# Side-chain swaps in a minibinder against CapF

The target is the capsular polysaccharide assembling protein CapF C-terminal domain-containing protein from Bacteroidales.

Target sequence: MAQIEKVHVIQRRLITDDRGWFLKVITGTEEGIPSHTGEVYLTMGEPGQAKGGHYHPEAVEWFTIIDGSAVLKLEDMETHERKDIEMSLEKAITVFIPNNVAHVVVNNSDKDFILLAYTDKLYDPKDTIAYEIKC

Starting minibinder, 93 residues: SWSLFAQYFPKYMLLILKMVLKKRKERDKLKAEGRLGEFDFEAALAEMERQFDAEFAKDAAKYKDPAKKKEMAQTRQQFLLILRIVAAINNPN

The predicted pose of the binder on its target:
């Protein structure tokens, strides 16, 4: 079988709203990908907007800013301890977010940010609990 | 337990960010000097891919089990995709 016959197109869904956009790039369901990989997604947030506002009872995530800057706000769902982490491409950091830690990414800058996120599980709406981190 | 992609994610995201930031600084310096046209994105990307592969090959060589070798090969492709995305975002036309 010629290699070009193995070429296939995967349709992705760009989700756009008044805050920015979201795009999955690895979903763990692609042919030939081990299902335990999890998912990688990108999300863009416009100045003054926030992305997230939830926690996961089971899943963990790694957040990396790959363009622009933002503040990652975290809250422990058991103790309610809070942390704020300034993120940017220039700081070159990845933040590991355990299960049961609420998170929201806030664009306090004047340019768009792009976040690359990796989660160890496939999306499950029962594992995504909305939570507002109050100031 | 986590996949090999998860195990290596922090290490290789850091490598990718450092490589891309270095090239962005080189591009920005040329731009400030009015010489942006001298920045060759495809050459920069190829250099970063070679650097990634040199480091990744060292980790991949640790695995003898055929299933782990296959998983490392797939992990390589996933990180190369991320590198290309991050590099392209940070070097717009």
């Amino acid at each position: 079988m010629a290699q070009i016959e193995k070429v296939h197109v995967i349709q992705r869904r760009l989700i756009t709203d008044d805050r920015g956009w979201f795009l999955k790039v690895i979903t763990g369901t692609e042919e030939g990908i081990p299902s335990h990989t999890g998912e990688v997604y990108l999300t863009m947030g416009e100045p003054g907007q926030a992305k997230g506002g939830h926690y996961h009872p089971e899943a963990v995530e790694w957040f990396t800013i790959i363009d622009g800057s933002a503040v990652l706000k975290l809250e422990d769902m058991e103790t309610h301890e809070r942390k704020d982490i300034e993120m940017s491409l220039e700081k070159a950091i990845t933040v590991f977010i355990p299960n049961n830690v609420a998170h929201v990414v806030v664009n306090n800058s004047d340019k768009d940010f792009i976040l690359l996120a990796y989660t160890d599980k496939l999306y499950d709406p029962k594992d995504t609990i909305a939570y507002e981190i109050k100031c | 337990s986590w996949s090999l992609f998860a195990q290596y994610f922090p290490k290789y995201m850091l490598l990718i960010l450092k490589m891309v930031l270095k090239k962005r600084k080189e591009r920005d310096k040329l731009k400030a000097e009015g010489r942006l046209g001298e920045f060759d994105f495809e050459a920069a990307l190829a250099e970063m891919e070679r650097q990634f592969d040199a480091e990744f090959a060292k980790d991949a060589a640790k695995y003898k089990d055929p299933a782990k070798k296959k998983e490392m090969a797939q992990t390589r492709q996933q990180f190369l995709l991320i590198l290309r995305i991050v590099a392209a975002i940070n070097n717009p036309n």

All structures and binding effects here are model predictions, and experiments might show something different.

## Helices 1 and 3

Step 1 makes three swaps in the binder: F9I, L21K and Q78S. F9 rests against target W62, T94, L116 and Y118, L21 against target L89 and E90, and Q78 against target I26. My read on the prediction: probably a large loss in affinity. The variant has no reliable bound position. Isoleucine may be too small to replace the ring, though the other swaps could share the blame. The starting design remains the parent sequence.

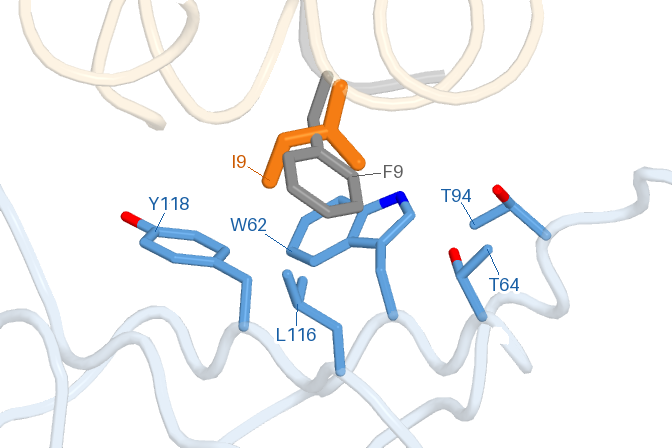
F9I with target W62, T64, T94, L116 and Y118, showing the old side chain in gray, the new in orange and target residues in blue. In every panel, a dashed line is a polar contact in that particular model; the text counts only contacts that most of the models share.

Step 2 combines F5V, E71D and Q74N. F5 lies against target T37, V40 and Y118, E71 grazes target H36, and Q74 touches target P34 and hydrogen-bonds to the target's G32 backbone. The computed verdict is greatly reduced binding. No dependable complex emerges. Each new side chain is shorter, so lost reach is a plausible cause.

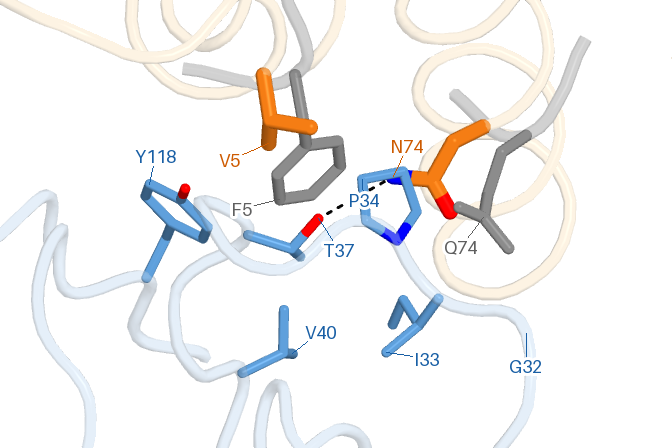
F5V and Q74N with target G32, I33, P34, T37, V40 and Y118.

Step 3 makes L14Q, M19L and R27H in helix 1. L14 touches target A92, while the others make no lasting contact. Following these swaps, the target is predicted to be bound better than by the parent sequence. Q14 hydrogen-bonds to the backbone of target A92, and binder R24 loses its salt bridge to target D67. An amide may suit that accessible backbone, but its contribution is not isolated. All three swaps carry forward.

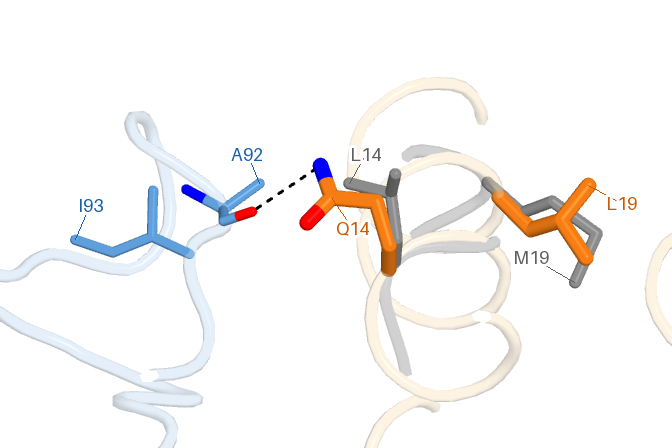
L14Q and M19L with target A92 and I93.

## The target-facing side of helix 1

Step 4 pairs A6G with Q14N. A6 sits against target Y118, and Q14 bonds to the target's A92 backbone. My read on the modelled pair: probably a loss in affinity. N14 keeps the hydrogen bond, but G6 only brushes target W62 and Y118. Glycine likely costs both a useful methyl group and some helix stability. Neither swap is kept.

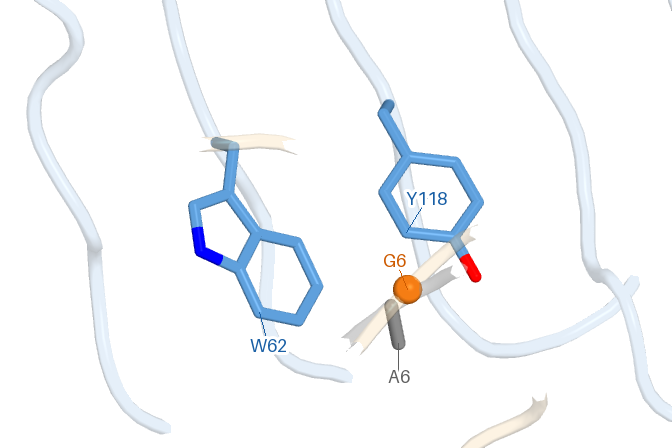
A6G with target W62 and Y118.

Step 5 brings F5I, F9T and L17V. The phenylalanines cover the target patch around V40, W62 and Y118, while L17 meets target T64 and A92. The predicted verdict is much weaker binding. The binder cannot be placed with confidence. All the replacements branch next to the backbone, which helices tend to disfavor, and their smaller size probably leaves gaps.

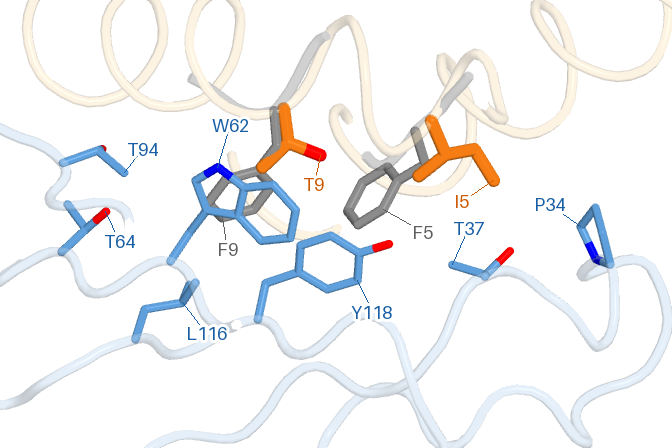
F9T and F5I, laid onto the earlier design's pose, with target P34, T37, W62, T94, L116 and Y118.

Step 6 tries F5N, L21A and E71R. F5 contacts target T37, V40 and Y118, L21 contacts target L89 and E90, and in this parent sequence E71 hydrogen-bonds to target H36. Following these swaps, binding is expected to be far worse. There is no trustworthy complex to inspect. Stripping hydrophobic surface from both ends of helix 1 could explain this, as could reversing the charge at position 71.

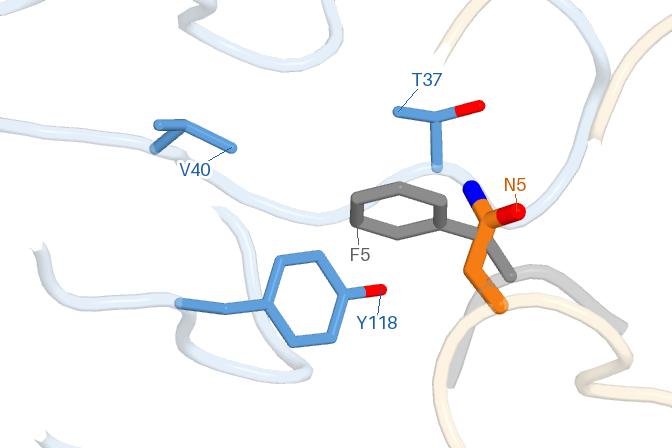
F5N with target T37, V40 and Y118.

Step 7 makes F9N, L81V and N90E. F9 occupies the patch around target W62 and L116, L81 touches target I26, and N90 hydrogen-bonds to the target's I66 backbone. My read on the prediction: probably a steep drop in affinity. The binder's placement becomes uncertain. Asparagine seems a poor match for the greasy patch, and glutamate cannot donate a side-chain hydrogen bond as N90 can. The step 3 design stays the parent sequence.

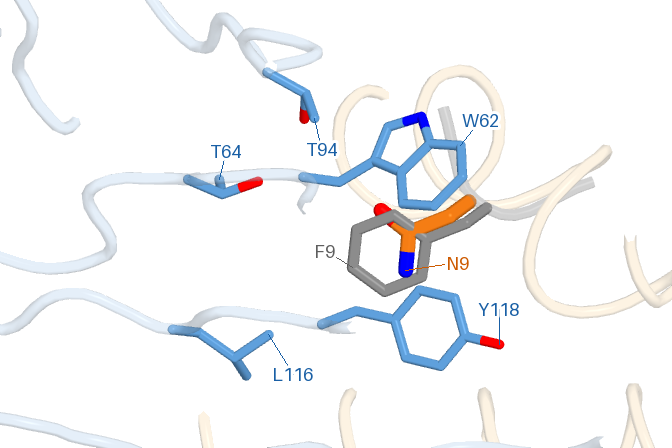
F9N with target W62, T64, T94, L116 and Y118.

## Helix 3 and its neighbors across the target's strands

Step 8 combines W2L, A54E and Q78I. W2 touches target V60, W62 and F96 and hydrogen-bonds to target D120. A54 has no stable contact, while Q78 meets target I26 and I33 and hydrogen-bonds to target T37. The computed verdict is improved binding. L2 retains only target W62, I78 retains only target I33, and E54 stays unengaged. Isoleucine may be cheaper to bury than glutamine, but the contacts themselves do not explain the gain. This becomes the parent sequence.

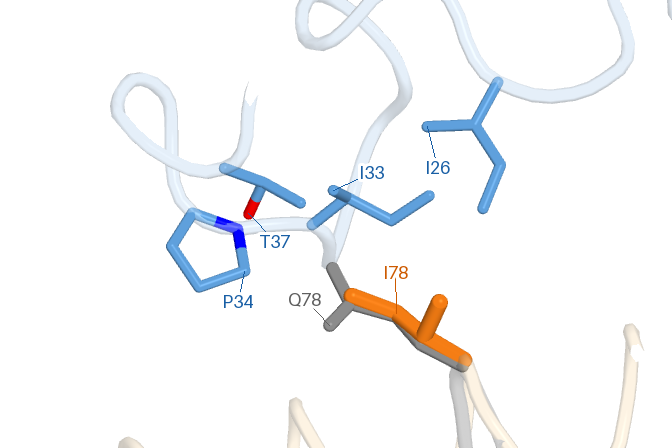
Q78I with target I26, I33, P34 and T37.

Step 9 pairs L21E with I89V. Binder L21 leans on target L89, and binder I89 on target D67 and I114. Following this pair, the target is predicted to be bound far less well than by the parent sequence. E21 loses steady contact, V89 keeps the same partners, and binder I85 picks up target L42. I suspect E21, which replaces a hydrophobic contact with a negative charge near target E90.

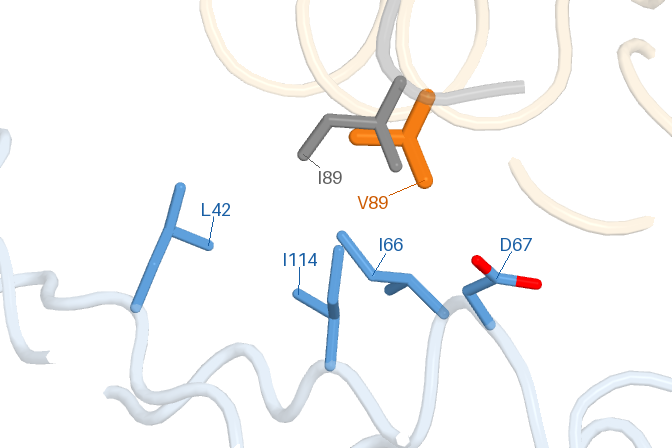
I89V with target L42, I66, D67 and I114.

Step 10 makes F5V and I78L. F5 covers target T37, V40 and Y118, and I78 touches target I33. My read on the model: probably a large loss in affinity. V5 meets target P34, T37 and Y118 but misses V40, and L78 shifts to target I26. Binder E71 loses its bond to target H36, and binder I85 leaves target V25. The smaller residue at position 5 may change how the binder seats.

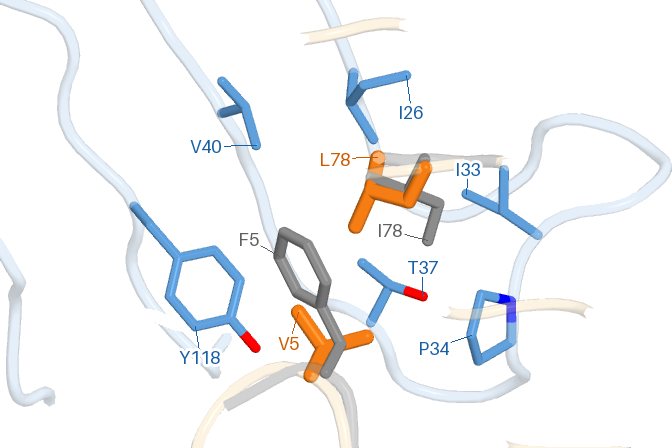
F5V and I78L with target I26, I33, P34, T37, V40 and Y118.

Step 11 tries M13R and V86I, where M13 rests on target T64 and V86 on target I66. The predicted verdict is sharply reduced binding. No convincing bound arrangement appears. Arginine probably brings an unpaired charge into the middle of the interface, although the extra bulk of I86 could also matter. The step 8 design remains the parent sequence.

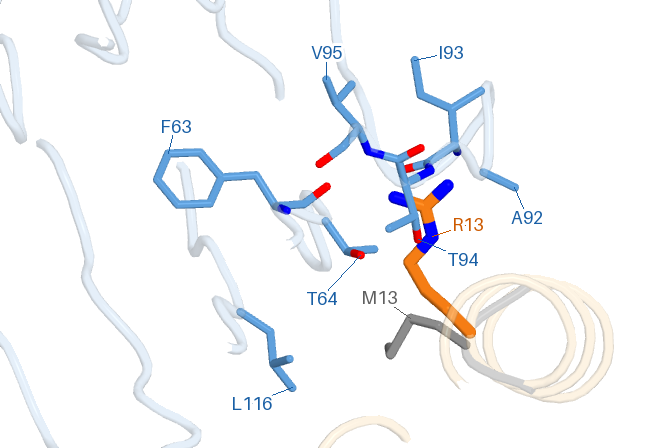
M13R, laid onto the earlier design's pose, with target F63, T64, A92, T94 and L116.

## The rims near target P34 and L89

Step 12 brings P10A, L21D and Q74H. P10 skims target W62, L21 touches target L89, and Q74 touches target P34. Following these swaps, binding is expected to be much poorer. A10 grazes target T94, H74 stays on target P34, and D21 sits close to the like charge of target E90. Binder L17 and R24 gain contact with target L89, while binder F5 loses target T37. Repulsion at position 21 is a likely contributor, consistent with step 9.

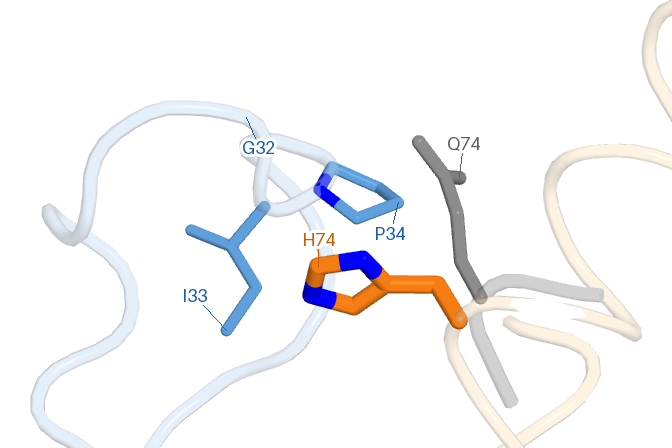
Q74H with target G32, I33 and P34.

Step 13 pairs Q14L with Q74K. In this parent sequence, Q14 only brushes target A92, and Q74 lies against target P34. My read on the prediction: probably a major loss in affinity. L14 settles against target A92 and K74 keeps target P34, but binder I78 loses target I33. Restoring leucine may undo part of step 3, or lysine may sit poorly beside the target loop. The pair cannot separate these explanations.

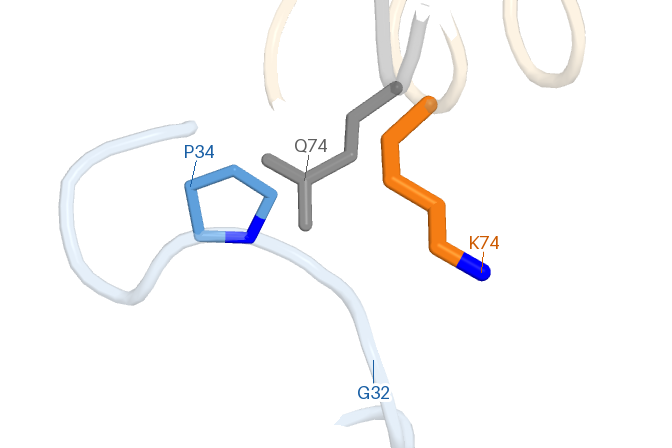
Q74K with target G32 and P34.

Step 14 makes F9W, L21M and Q74Y. F9 contacts target W62, T94, L116 and Y118, L21 target L89, and Q74 target P34. The computed verdict is essentially unchanged binding. W9 trades target T94 for V40, and M21 touches target L89 and E90. Y74 spreads over target G32, I33 and P34, hydrogen-bonding to the G32 backbone, while binder L81 loses target I26. Preserving an aromatic at 9 and a hydrophobic chain at 21 may explain the tolerance, though gains and losses could cancel. The swaps are not kept.

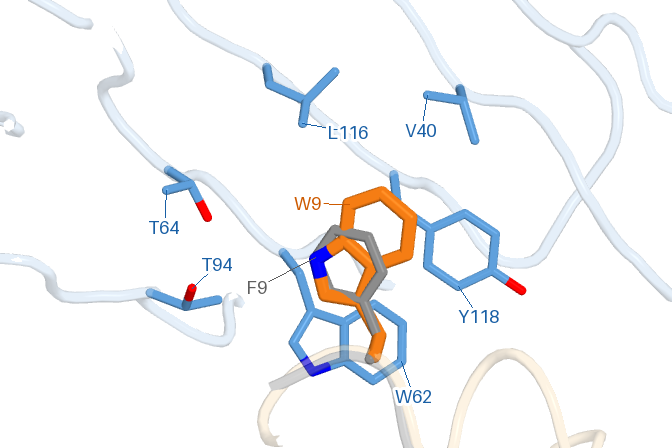
F9W with target V40, W62, T64, T94, L116 and Y118.

Step 15 tries L15P and L21R. L15 has no regular partner on the target, and L21 meets target L89. Following this pair, the target is predicted to be bound less well than by the parent sequence. P15 remains unengaged, while R21 touches target L89 and E90 and hydrogen-bonds to the E90 backbone. Arginine looks accommodated, so the cost may come from proline disturbing helix 1. The parent sequence stands.

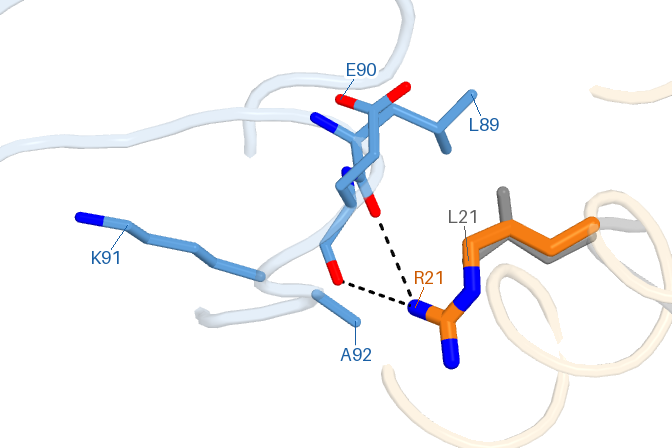
L21R with target L89, E90, K91 and A92.

## Around target L116 and the start of helix 3

Step 16 combines R24Y and I82K. R24 now forms a salt bridge with target E90, and I82 rests on target L116. My read on the model: probably a large fall in affinity. The bound geometry is unresolved. Tyrosine cannot preserve the salt bridge, and lysine would put a charge against a hydrophobic strand, so either could be responsible.

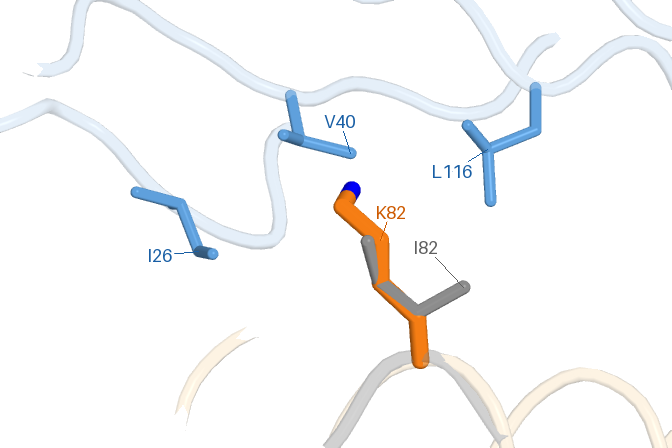
I82K, laid onto the earlier design's pose, with target I26, V40 and L116.

Step 17 makes Y63I in the binder loop before helix 3 and A67E within that helix. Neither original residue holds a contact with the target. The predicted verdict is stronger binding. The replacements make no lasting contact either, although binder E71 now leans on target P34. Direct contacts do not account for the gain, which may reflect how the start of helix 3 is positioned. Both swaps carry forward.

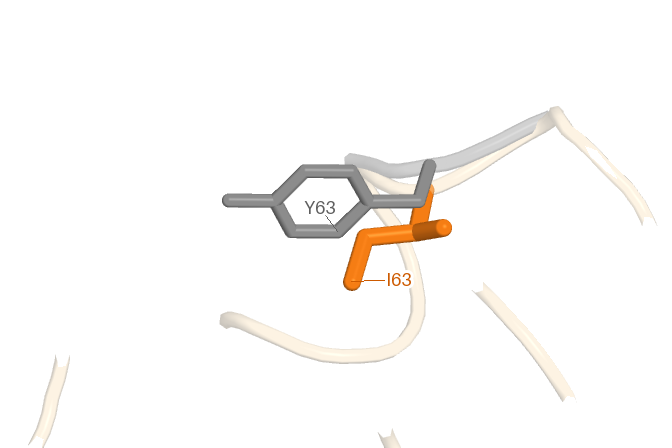
Y63I, with no target residue near enough to be drawn.

Step 18 brings L2Q, F5W and F9V. L2 lightly touches target W62 and D120, F5 covers target T37, V40 and Y118, and F9 covers target W62, T94, L116 and Y118. Following these swaps, binding is expected to be far worse than with the parent sequence. No reliable placement is found. Losing the ring at 9 fits the earlier pattern, and tryptophan may also crowd position 5. None of the swaps is kept.

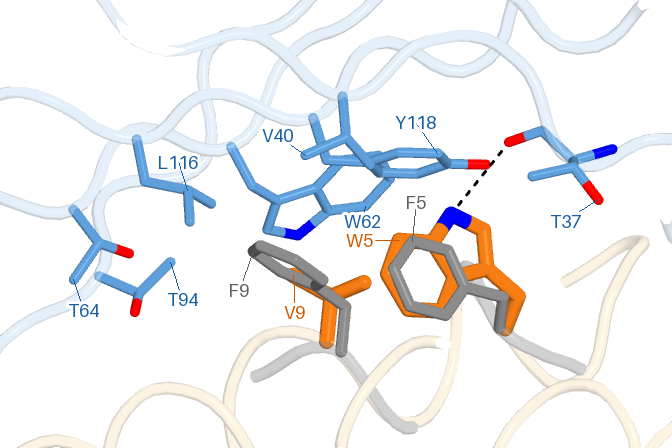
F5W and F9V with target T37, V40, W62, T94, L116 and Y118.

## The whole interface

The best design comes from step 17 and carries W2L, L14Q, M19L, R27H, A54E, Y63I, A67E and Q78I. It is predicted to bind far better than the start, with a confidently modelled interface.

Final sequence: SLSLFAQYFPKYMQLILKLVLKKRKEHDKLKAEGRLGEFDFEAALAEMERQFDEEFAKDAAKIKDPEKKKEMAQTRQIFLLILRIVAAINNPN

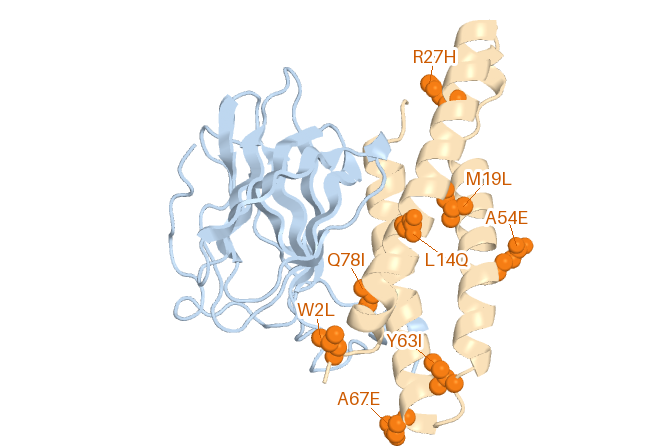
The final complex, with the target in pale blue, the binder in pale orange and side chains that differ from the start as orange spheres.

The predictions favor a binder that lays two largely hydrophobic helices across the target's strands. Because swaps always come in groups, each positional preference is an inference. On helix 1, F5 and F9 cover the target patch of V40, W62, L116 and Y118. Every variant lacking a ring at either position fares far worse in the predictions, while tryptophan at 9 appears tolerated. Binder A6, M13 and L17 extend this surface. Position 21 appears to suit leucine or methionine against target L89.

On helix 3, the favored design keeps aliphatic side chains at 78, 81, 82, 85, 86 and 89, facing target I33, I26, L116, V25, I66 and I114 respectively. Polar contacts line the edges: binder R24 pairs with target E90, binder E71 bonds to target H36, and binder Q74 and N90 bond to the target backbone at G32 and I66. Positions outside the interface also seem worth varying.

The predictions argue against small replacements for the aromatic pair, positive charges at binder positions 13 and 82, acids at 21 beside target E90, and new glycine or proline residues within helix 1.